# A minibinder against a Sulfolobaceae HEPN domain protein

The starting design is a 90-residue minibinder that lays its first and third helices against a largely helical surface of its target, a HEPN domain-containing protein from Sulfolobaceae.

Target sequence: MNNSALASEFMTRAFRSLNNAKTSYEEGDLTDAISYLYSVVELLSAALLGLYGFYTPCEHKAQMLNVIVSKVNEKEIALIRKLQLLEQRLYPTLLVDESSLKEGSVVARNVETKNLVKEVEDLFELANKVFDEFHS

Starting binder: SEFKLSPEDKEWYKEVTKIALKKVFRKVGGMSEKEIDKFVDSFVDEFVDKYGDNPPMMFQLFDLIRAFKQNADKVSAEEVIRLLKELLNQ

The two are predicted to dock like this:
């Protein structure tokens, strides 16, 4: 499988995970929504790694994007940094249960979960543009 | 490095990590709520202040907390504290 075909497969899986995240959020299942958003970030990171010939089954793929930072353009740098920031925000959120997400100062984060869905959606659109420009 | 968390993201790290780690200690047992609050609040504040801009170190803590959650019936509070302090002092 060439680099473009591998990256396209990851982009397709990321799109499906994004739709699942939106559905989970609309149904009030914040735990599943966050889990799907994390999967989107991992899959977009895997897609970008794949464009440069890297593959790993391991988690925390956005941190691994540092291996290509010296090879990418400024738009790709911006994408990498956004992916890394979102990975950092999303992963610890998986450690708490849904009741904790809805209570106390974590309840204030329910509004932030809506913002996270939008941020990851915008990030997917940016990644898609980067993918398209790579092939033009 | 070129990553720096905003003050808001650092407070998010502290809040979420404290919630998760206090739940670990409650499940493991052997400490009062007052003892749990004192240790966890201090430990997490120090860890995030020291390593908050170091994603590999923060993710090691998150992975360790996840492992404690999965193995809460197999560890003691003293072992949890020891492993957390070892990670802090790398």
């Amino acid at each position: 499988m060439n680099n473009s075909a591998l990256a396209s497969e990851f982009m397709t899986r990321a799109f499906r995970s994004l739709n699942n995240a939106k559905t989970s959020y609309e149904e009030g299942d914040l735990t599943d929504a966050i889990s799907y958003l994390y999967s989107v970030v991992e899959l977009l990171s895997a897609a970008l790694l794949g464009l440069y010939g890297f593959y790993t089954p391991c988690e925390h793929k956005a941190q691994m994007l540092n291996v290509i930072v010296s090879k990418v353009n400024e738009k790709e740098i911006a994408l990498i940094r956004k992916l890394q920031l979102l990975e950092q925000r999303l992963y610890p959120t998986l450690l708490v249960d849904e009741s904790s997400l809805k209570e106390g100062s974590v309840v204030a984060r329910n509004v932030e979960t809506k913002n996270l869905v939008k941020e990851v959606e915008d990030l997917f659109e940016l990644a898609n543009k980067v993918f398209d420009e790579f092939h033009s | 490095s070129e990553f720096k968390l905003s003050p808001e993201d650092k407070e998010w790290y502290k809040e979420v990590t404290k919630i998760a780690l206090k739940k670990v200690f409650r499940k493991v047992g052997g400490m009062s709520e007052k003892e749990i609050d004192k240790f966890v609040d201090s430990f997490v504040d120090e860890f995030v202040d020291k390593y908050g801009d170091n994603p590999p170190m923060m993710f090691q803590l998150f992975d360790l907390i996840r492992a404690f959650k999965q193995n809460a019936d197999k560890v003691s509070a003293e072992e949890v504290i020891r492993l957390l302090k070892e990670l802090l002092n790398q």

Binder helix 1 runs along the target's P92, T93, L95 and V96 and reaches D97. Helix 3 gathers around target Y91, with polar links to the target loop carrying E59 and H60. The binder's N-terminal loop lies beside target R81 and Q84. All structures and changes in binding described here are computed predictions, untested by measurement.

Each variant is built on the current lead, the best design so far, and compared with it. Substitutions always refer to the binder.

## The start of helix 3

F59L replaces a phenylalanine that touches target H60, Q63, E87, Q88 and Y91. The substitution is predicted to strengthen binding and becomes part of the current lead. Leucine keeps all of these neighbours except E87, while binder Y13 gains a hydrogen bond to target Q88 and binder P56 meets target Q63. The smaller side chain may let nearby residues settle closer in this particular design.

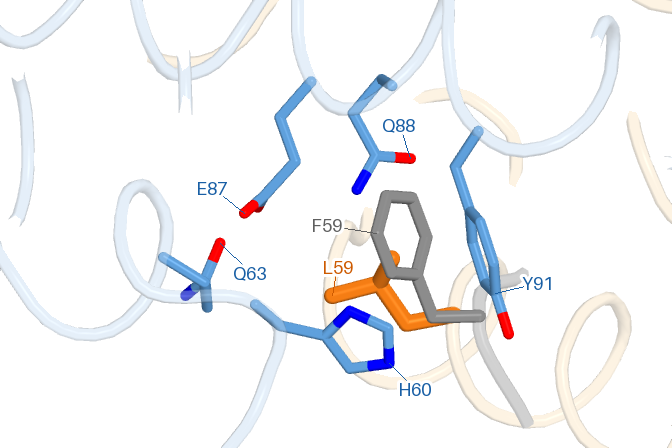
F59L beside target H60, Q63, E87, Q88 and Y91, with the old side chain gray, the new one orange and target residues blue. Here and below, any dashes link polar atoms that lie close in one sampled model; some don't hold up in repeat predictions, and the text doesn't count them.

P55I changes a proline resting against target Q63. The modelled interaction gets weaker, so proline stays. Isoleucine reaches target Q88 as well as Q63, but binder F3 and L59 lose Q88, and binder P56 loses Q63. The branched side chain may be displacing its neighbours.

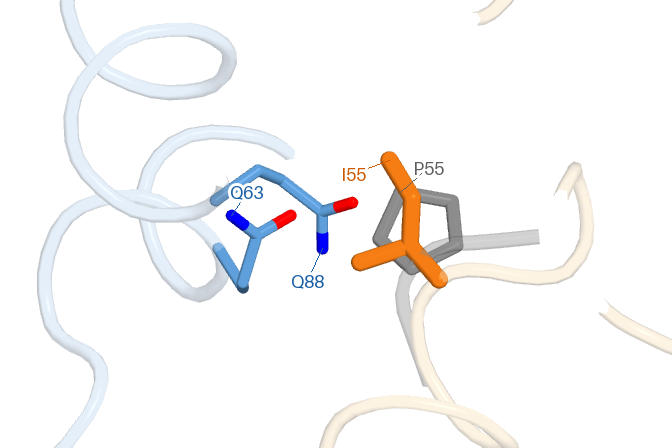
P55I with target Q63 and Q88.

## The middle of helices 1 and 3

V16I adds a carbon to a helix 1 valine that sits on target P92 and V96. This variant scores above the current lead and replaces it. Isoleucine holds those contacts and extends to target T93 and V107, probably filling a mostly nonpolar patch more completely.

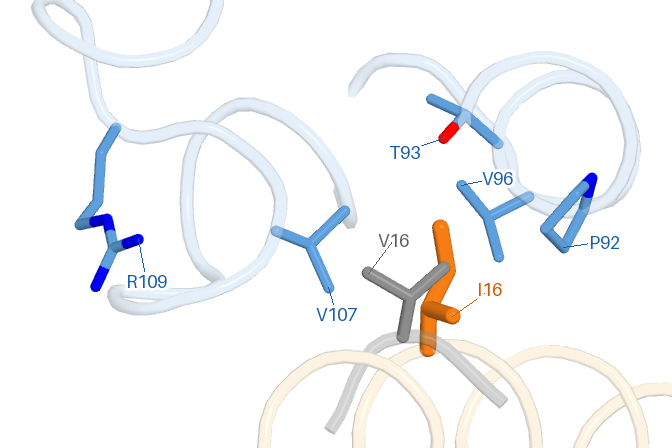
V16I among target P92, T93, V96, V107 and R109.

In helix 3, D63E lengthens an aspartate that hydrogen-bonds to target H60 and Y91, close to the like charge of target E59. It is predicted to impair binding severely and is dropped. Glutamate keeps the hydrogen bonds but no longer nestles against H60, and binder A20 and I65 both lose target L95. A longer side chain may preserve these bonds only by shifting the binder, at the cost of nonpolar contact elsewhere.

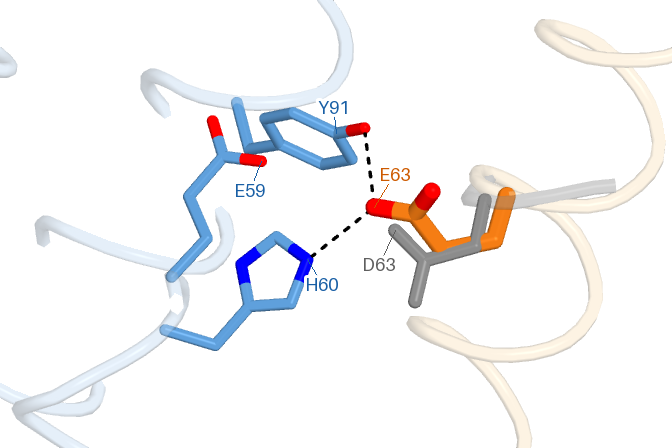
D63E near target E59, H60 and Y91.

I65H puts a polar ring in place of an isoleucine that touches target L95. The variant scores far below the current lead and is set aside. Its placement on the target is too uncertain for new contacts to be read. Histidine might suit the leucine surface poorly or disturb the binder's own fold, but both ideas are conjecture.

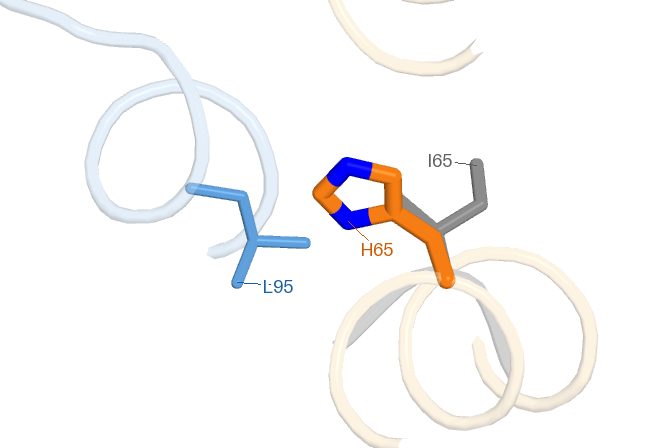
I65H with target L95.

## The N-terminal loop and the start of helix 1

F3Q exchanges an aromatic ring, lying against target L85 and Q88, for an amide. Predicted binding is essentially unchanged, and F3 is retained. Glutamine still touches L85, although both it and binder L59 are out of contact with Q88. The ring appears dispensable here.

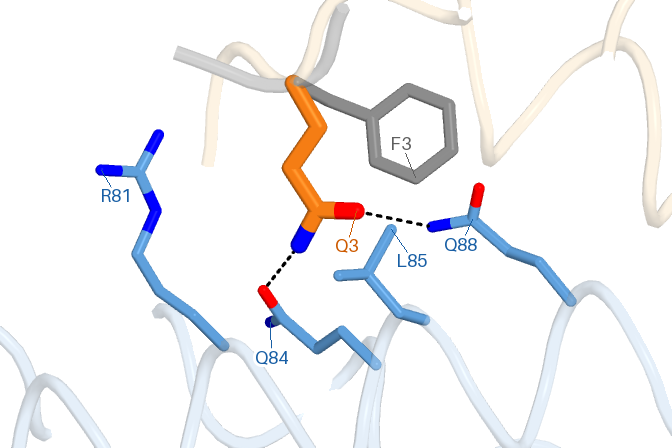
F3Q alongside target R81, Q84, L85 and Q88.

E8D shortens a glutamate that has no consistent partner on the target. The variant scores level with the current lead and is not carried forward. Aspartate also stays clear of the target, which probably explains the tie, even though binder W12 and E15 pick up contacts with target R109.

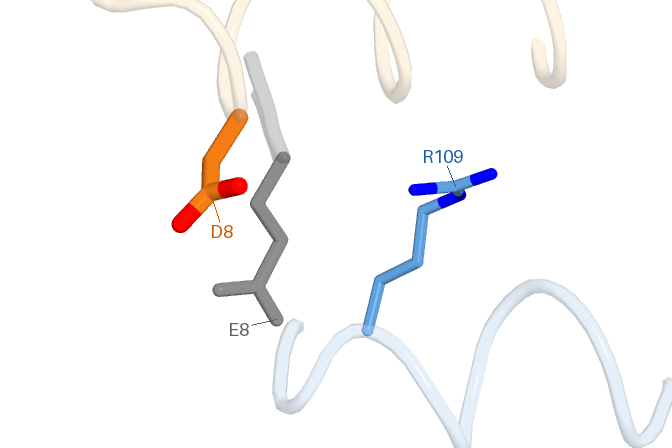
E8D with target R109.

## Around target D97 and Q88

K23Q and P55Q arrive together. In the current lead, binder K23 forms a salt bridge with target D97, and binder P55 touches target Q88. The pair is predicted to improve binding, and both substitutions are kept.

Binder Q23 hydrogen-bonds to target S100 and the backbone of D97, while binder K69 takes over the salt bridge. Binder Q55 lies against target Q63 and Q84. Glutamine can both donate and accept hydrogen bonds, which may suit these polar edges, but neither substitution is tested alone, so the credit stays with the pair.

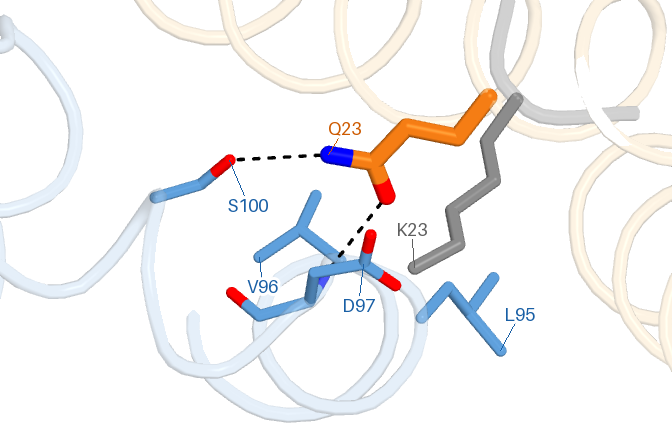
K23Q beside target L95, V96, D97 and S100.

Y13N replaces a tyrosine that leans on target Q88 and hydrogen-bonds to it. The modelled interaction gets stronger, making this variant the current lead. Asparagine bonds to both the side chain and the backbone of Q88. Binder W12 gains a hydrogen bond to the backbone of target R89 and trades contact with target P92 for T93, and the backbone of binder G52 also bonds to Q88. Removing the bulky ring plausibly lets this polar network close up.

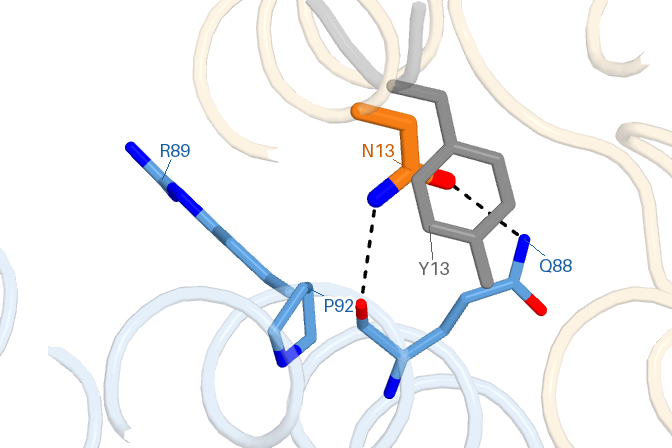
Y13N with target Q88, R89 and P92.

## Around target Y91, V96 and R109

F62W enlarges a helix 3 ring that contacts target Q88, Y91 and P92. The score hardly moves, so phenylalanine stays. Tryptophan keeps those partners and adds target L95, showing that extra contact need not bring a predicted gain.

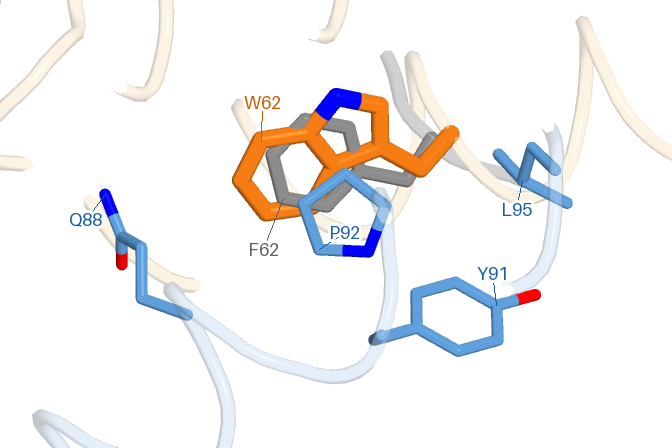
F62W against target Q88, Y91, P92 and L95.

E15R reverses the charge of a helix 1 glutamate paired with target R109. It is predicted neither to strengthen nor to weaken binding, and is not adopted. Arginine finds no lasting partner on the target. The lost salt bridge probably contributes little, as is common for charge pairs exposed to water.

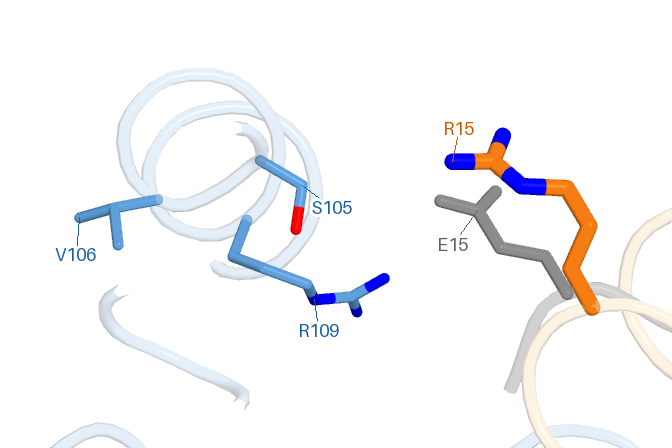
E15R near target S105, V106 and R109.

F62W is next combined with D63Y. The original phenylalanine touches target Q88, Y91 and P92, and the aspartate hydrogen-bonds to target H60 and Y91. This variant is inferior by the score and is discarded. Tryptophan again adds target L95, whereas tyrosine rests on H60 without either hydrogen bond. Since F62W alone is neutral, the loss likely comes from D63Y, or from having both large rings side by side.

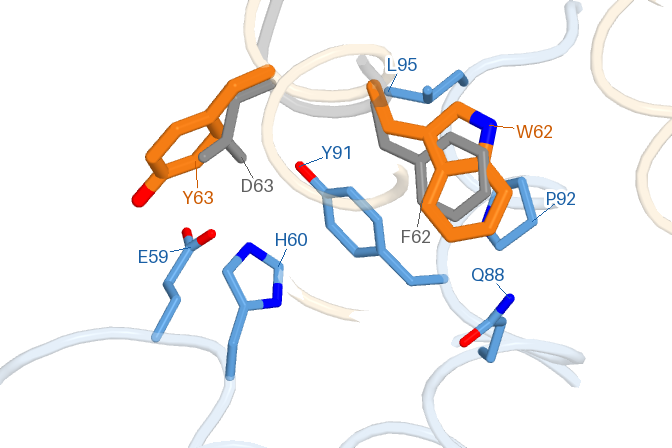
F62W and D63Y with target E59, H60, Q88, Y91, P92 and L95.

I19M and F62L together alter an isoleucine on target V96 and the phenylalanine on target Q88, Y91 and P92. The modelled interaction is about as strong as before, and neither is kept. Methionine still meets V96, while leucine exchanges Q88 for target L95. Binder W12 and I16 lose target T93, and binder N13 loses its bond to the Q88 backbone. Both sites seem to accept other nonpolar residues, though opposing effects could be cancelling.

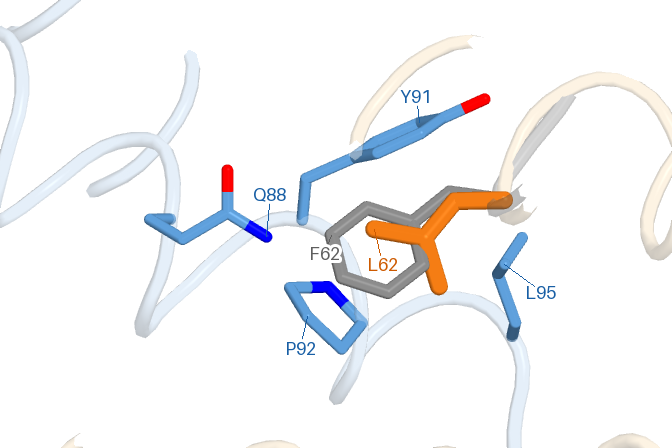
F62L beside target Q88, Y91, P92 and L95.

## Helix 3 and the target's E59–H60 loop

R66H replaces an arginine that forms a salt bridge with target E59, hydrogen-bonds to target Y91, and lies along Y91 and L95. The variant ties with the current lead, which stands. Histidine retains only the L95 contact, so the arginine's polar links seem to matter less than their appearance suggests.

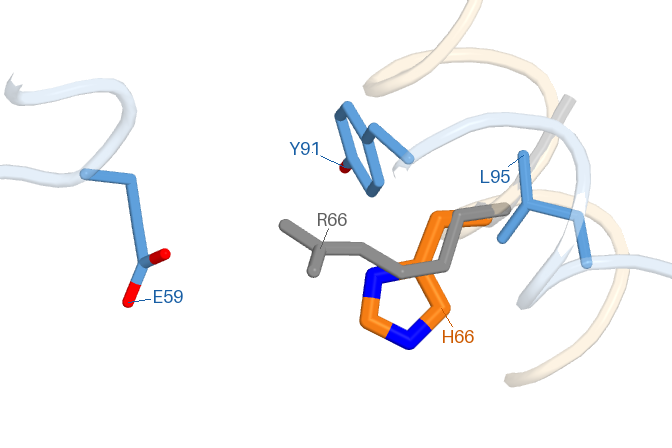
R66H with target E59, Y91 and L95.

L59F restores the starting phenylalanine where leucine now touches target H60, Q63 and Y91. Predicted binding stays about the same, and leucine remains. The ring regains target E87 and Q88, while binder P56 loses target Q63. Leucine's earlier advantage therefore seems to depend on its surroundings, which now include binder N13 and Q55.

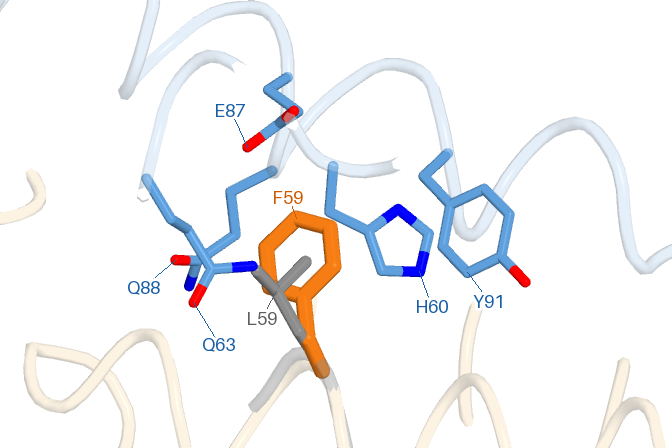
L59F among target H60, Q63, E87, Q88 and Y91.

R66K keeps the positive charge of the arginine that engages target E59, Y91 and L95. There is no clear change in the score, and arginine is retained. Like histidine, lysine touches only L95, further suggesting that the salt bridge to E59 is optional.

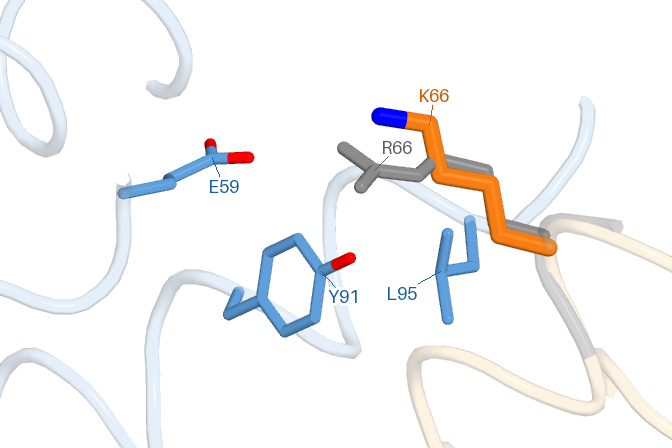
R66K near target E59, Y91 and L95.

## Along the target from R81 to P92

S1N changes the binder's first residue, whose backbone hydrogen-bonds to target R81. The modelled interaction holds steady, and serine stays. Asparagine makes the same bond, as might be expected for a contact that does not use the side chain.

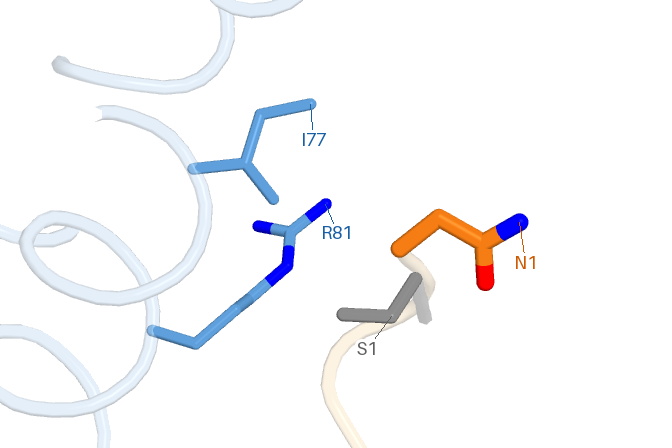
S1N with target I77 and R81.

F62M substitutes a flexible chain for the ring against target Q88, Y91 and P92. It scores on a par with the current lead and is not taken up. Methionine touches target Y91, P92 and L95, while binder W12 and N13 lose their hydrogen bonds to the target backbone. The L95 contact, and a new one between binder L5 and target Q88, may offset these losses.

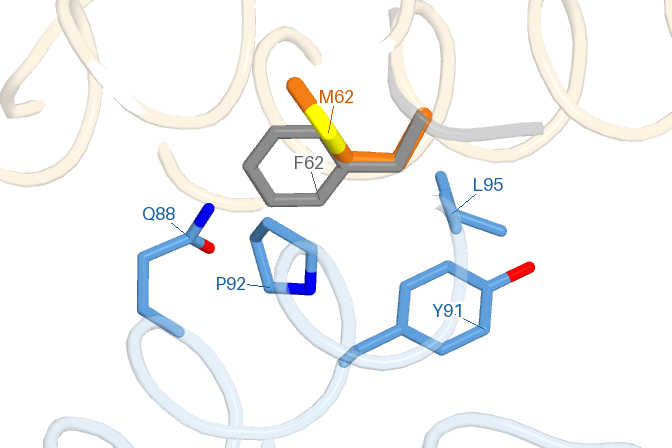
F62M against target Q88, Y91, P92 and L95.

F3E places a negative charge where phenylalanine covers target Q84, L85 and Q88. It is predicted to weaken binding and is rejected. Glutamate touches target R81 and L85 without forming a salt bridge, and binder Q55 loses a hydrogen bond to target Q88. Because the similarly sized glutamine is tolerated in an earlier lead, charge next to L85 is a likelier cause than loss of the ring, although the two backgrounds differ.

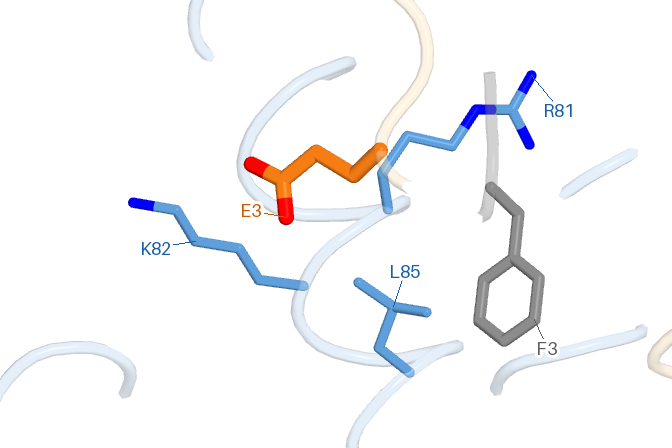
F3E with target R81, K82 and L85, the old binder superimposed on the new pose.

## The whole interface

The best design overall is the lead established by Y13N, carrying F59L, V16I, K23Q, P55Q and Y13N. It scores far above the starting design, and its interface is predicted with confidence.

Final binder: SEFKLSPEDKEWNKEITKIALKQVFRKVGGMSEKEIDKFVDSFVDEFVDKYGDNQPMMLQLFDLIRAFKQNADKVSAEEVIRLLKELLNQ

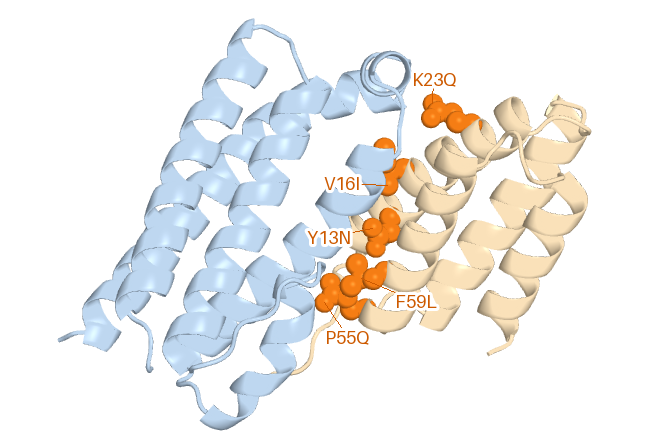
The final complex, with the target pale blue, the binder pale orange and side chains that differ from the start as orange spheres.

The predictions favor a binder that covers the target's Y91–V96 stretch with nonpolar side chains. Isoleucine is preferred to valine at binder position 16, while binder I19 meets target V96 and binder A20 and I65 meet target L95. Position 62 accepts several nonpolar shapes, and leucine at 59 matches or exceeds phenylalanine, depending on its neighbours.

Around that patch, the predictions favor hydrogen-bonding side chains of suitable length: aspartate at binder position 63 for target H60 and Y91, asparagine at 13 for target Q88, and glutamines at 23 and 55, supported as a pair, for target D97 and S100 at one edge and Q84 and Q88 at the other. Binder positions 1, 8, 15 and 66 tolerate the substitutions tried, even where a salt bridge disappears.

The changes to avoid, by the same predictions, are a longer or bulkier residue at binder position 63, histidine at 65, isoleucine at 55 and a negative charge at 3.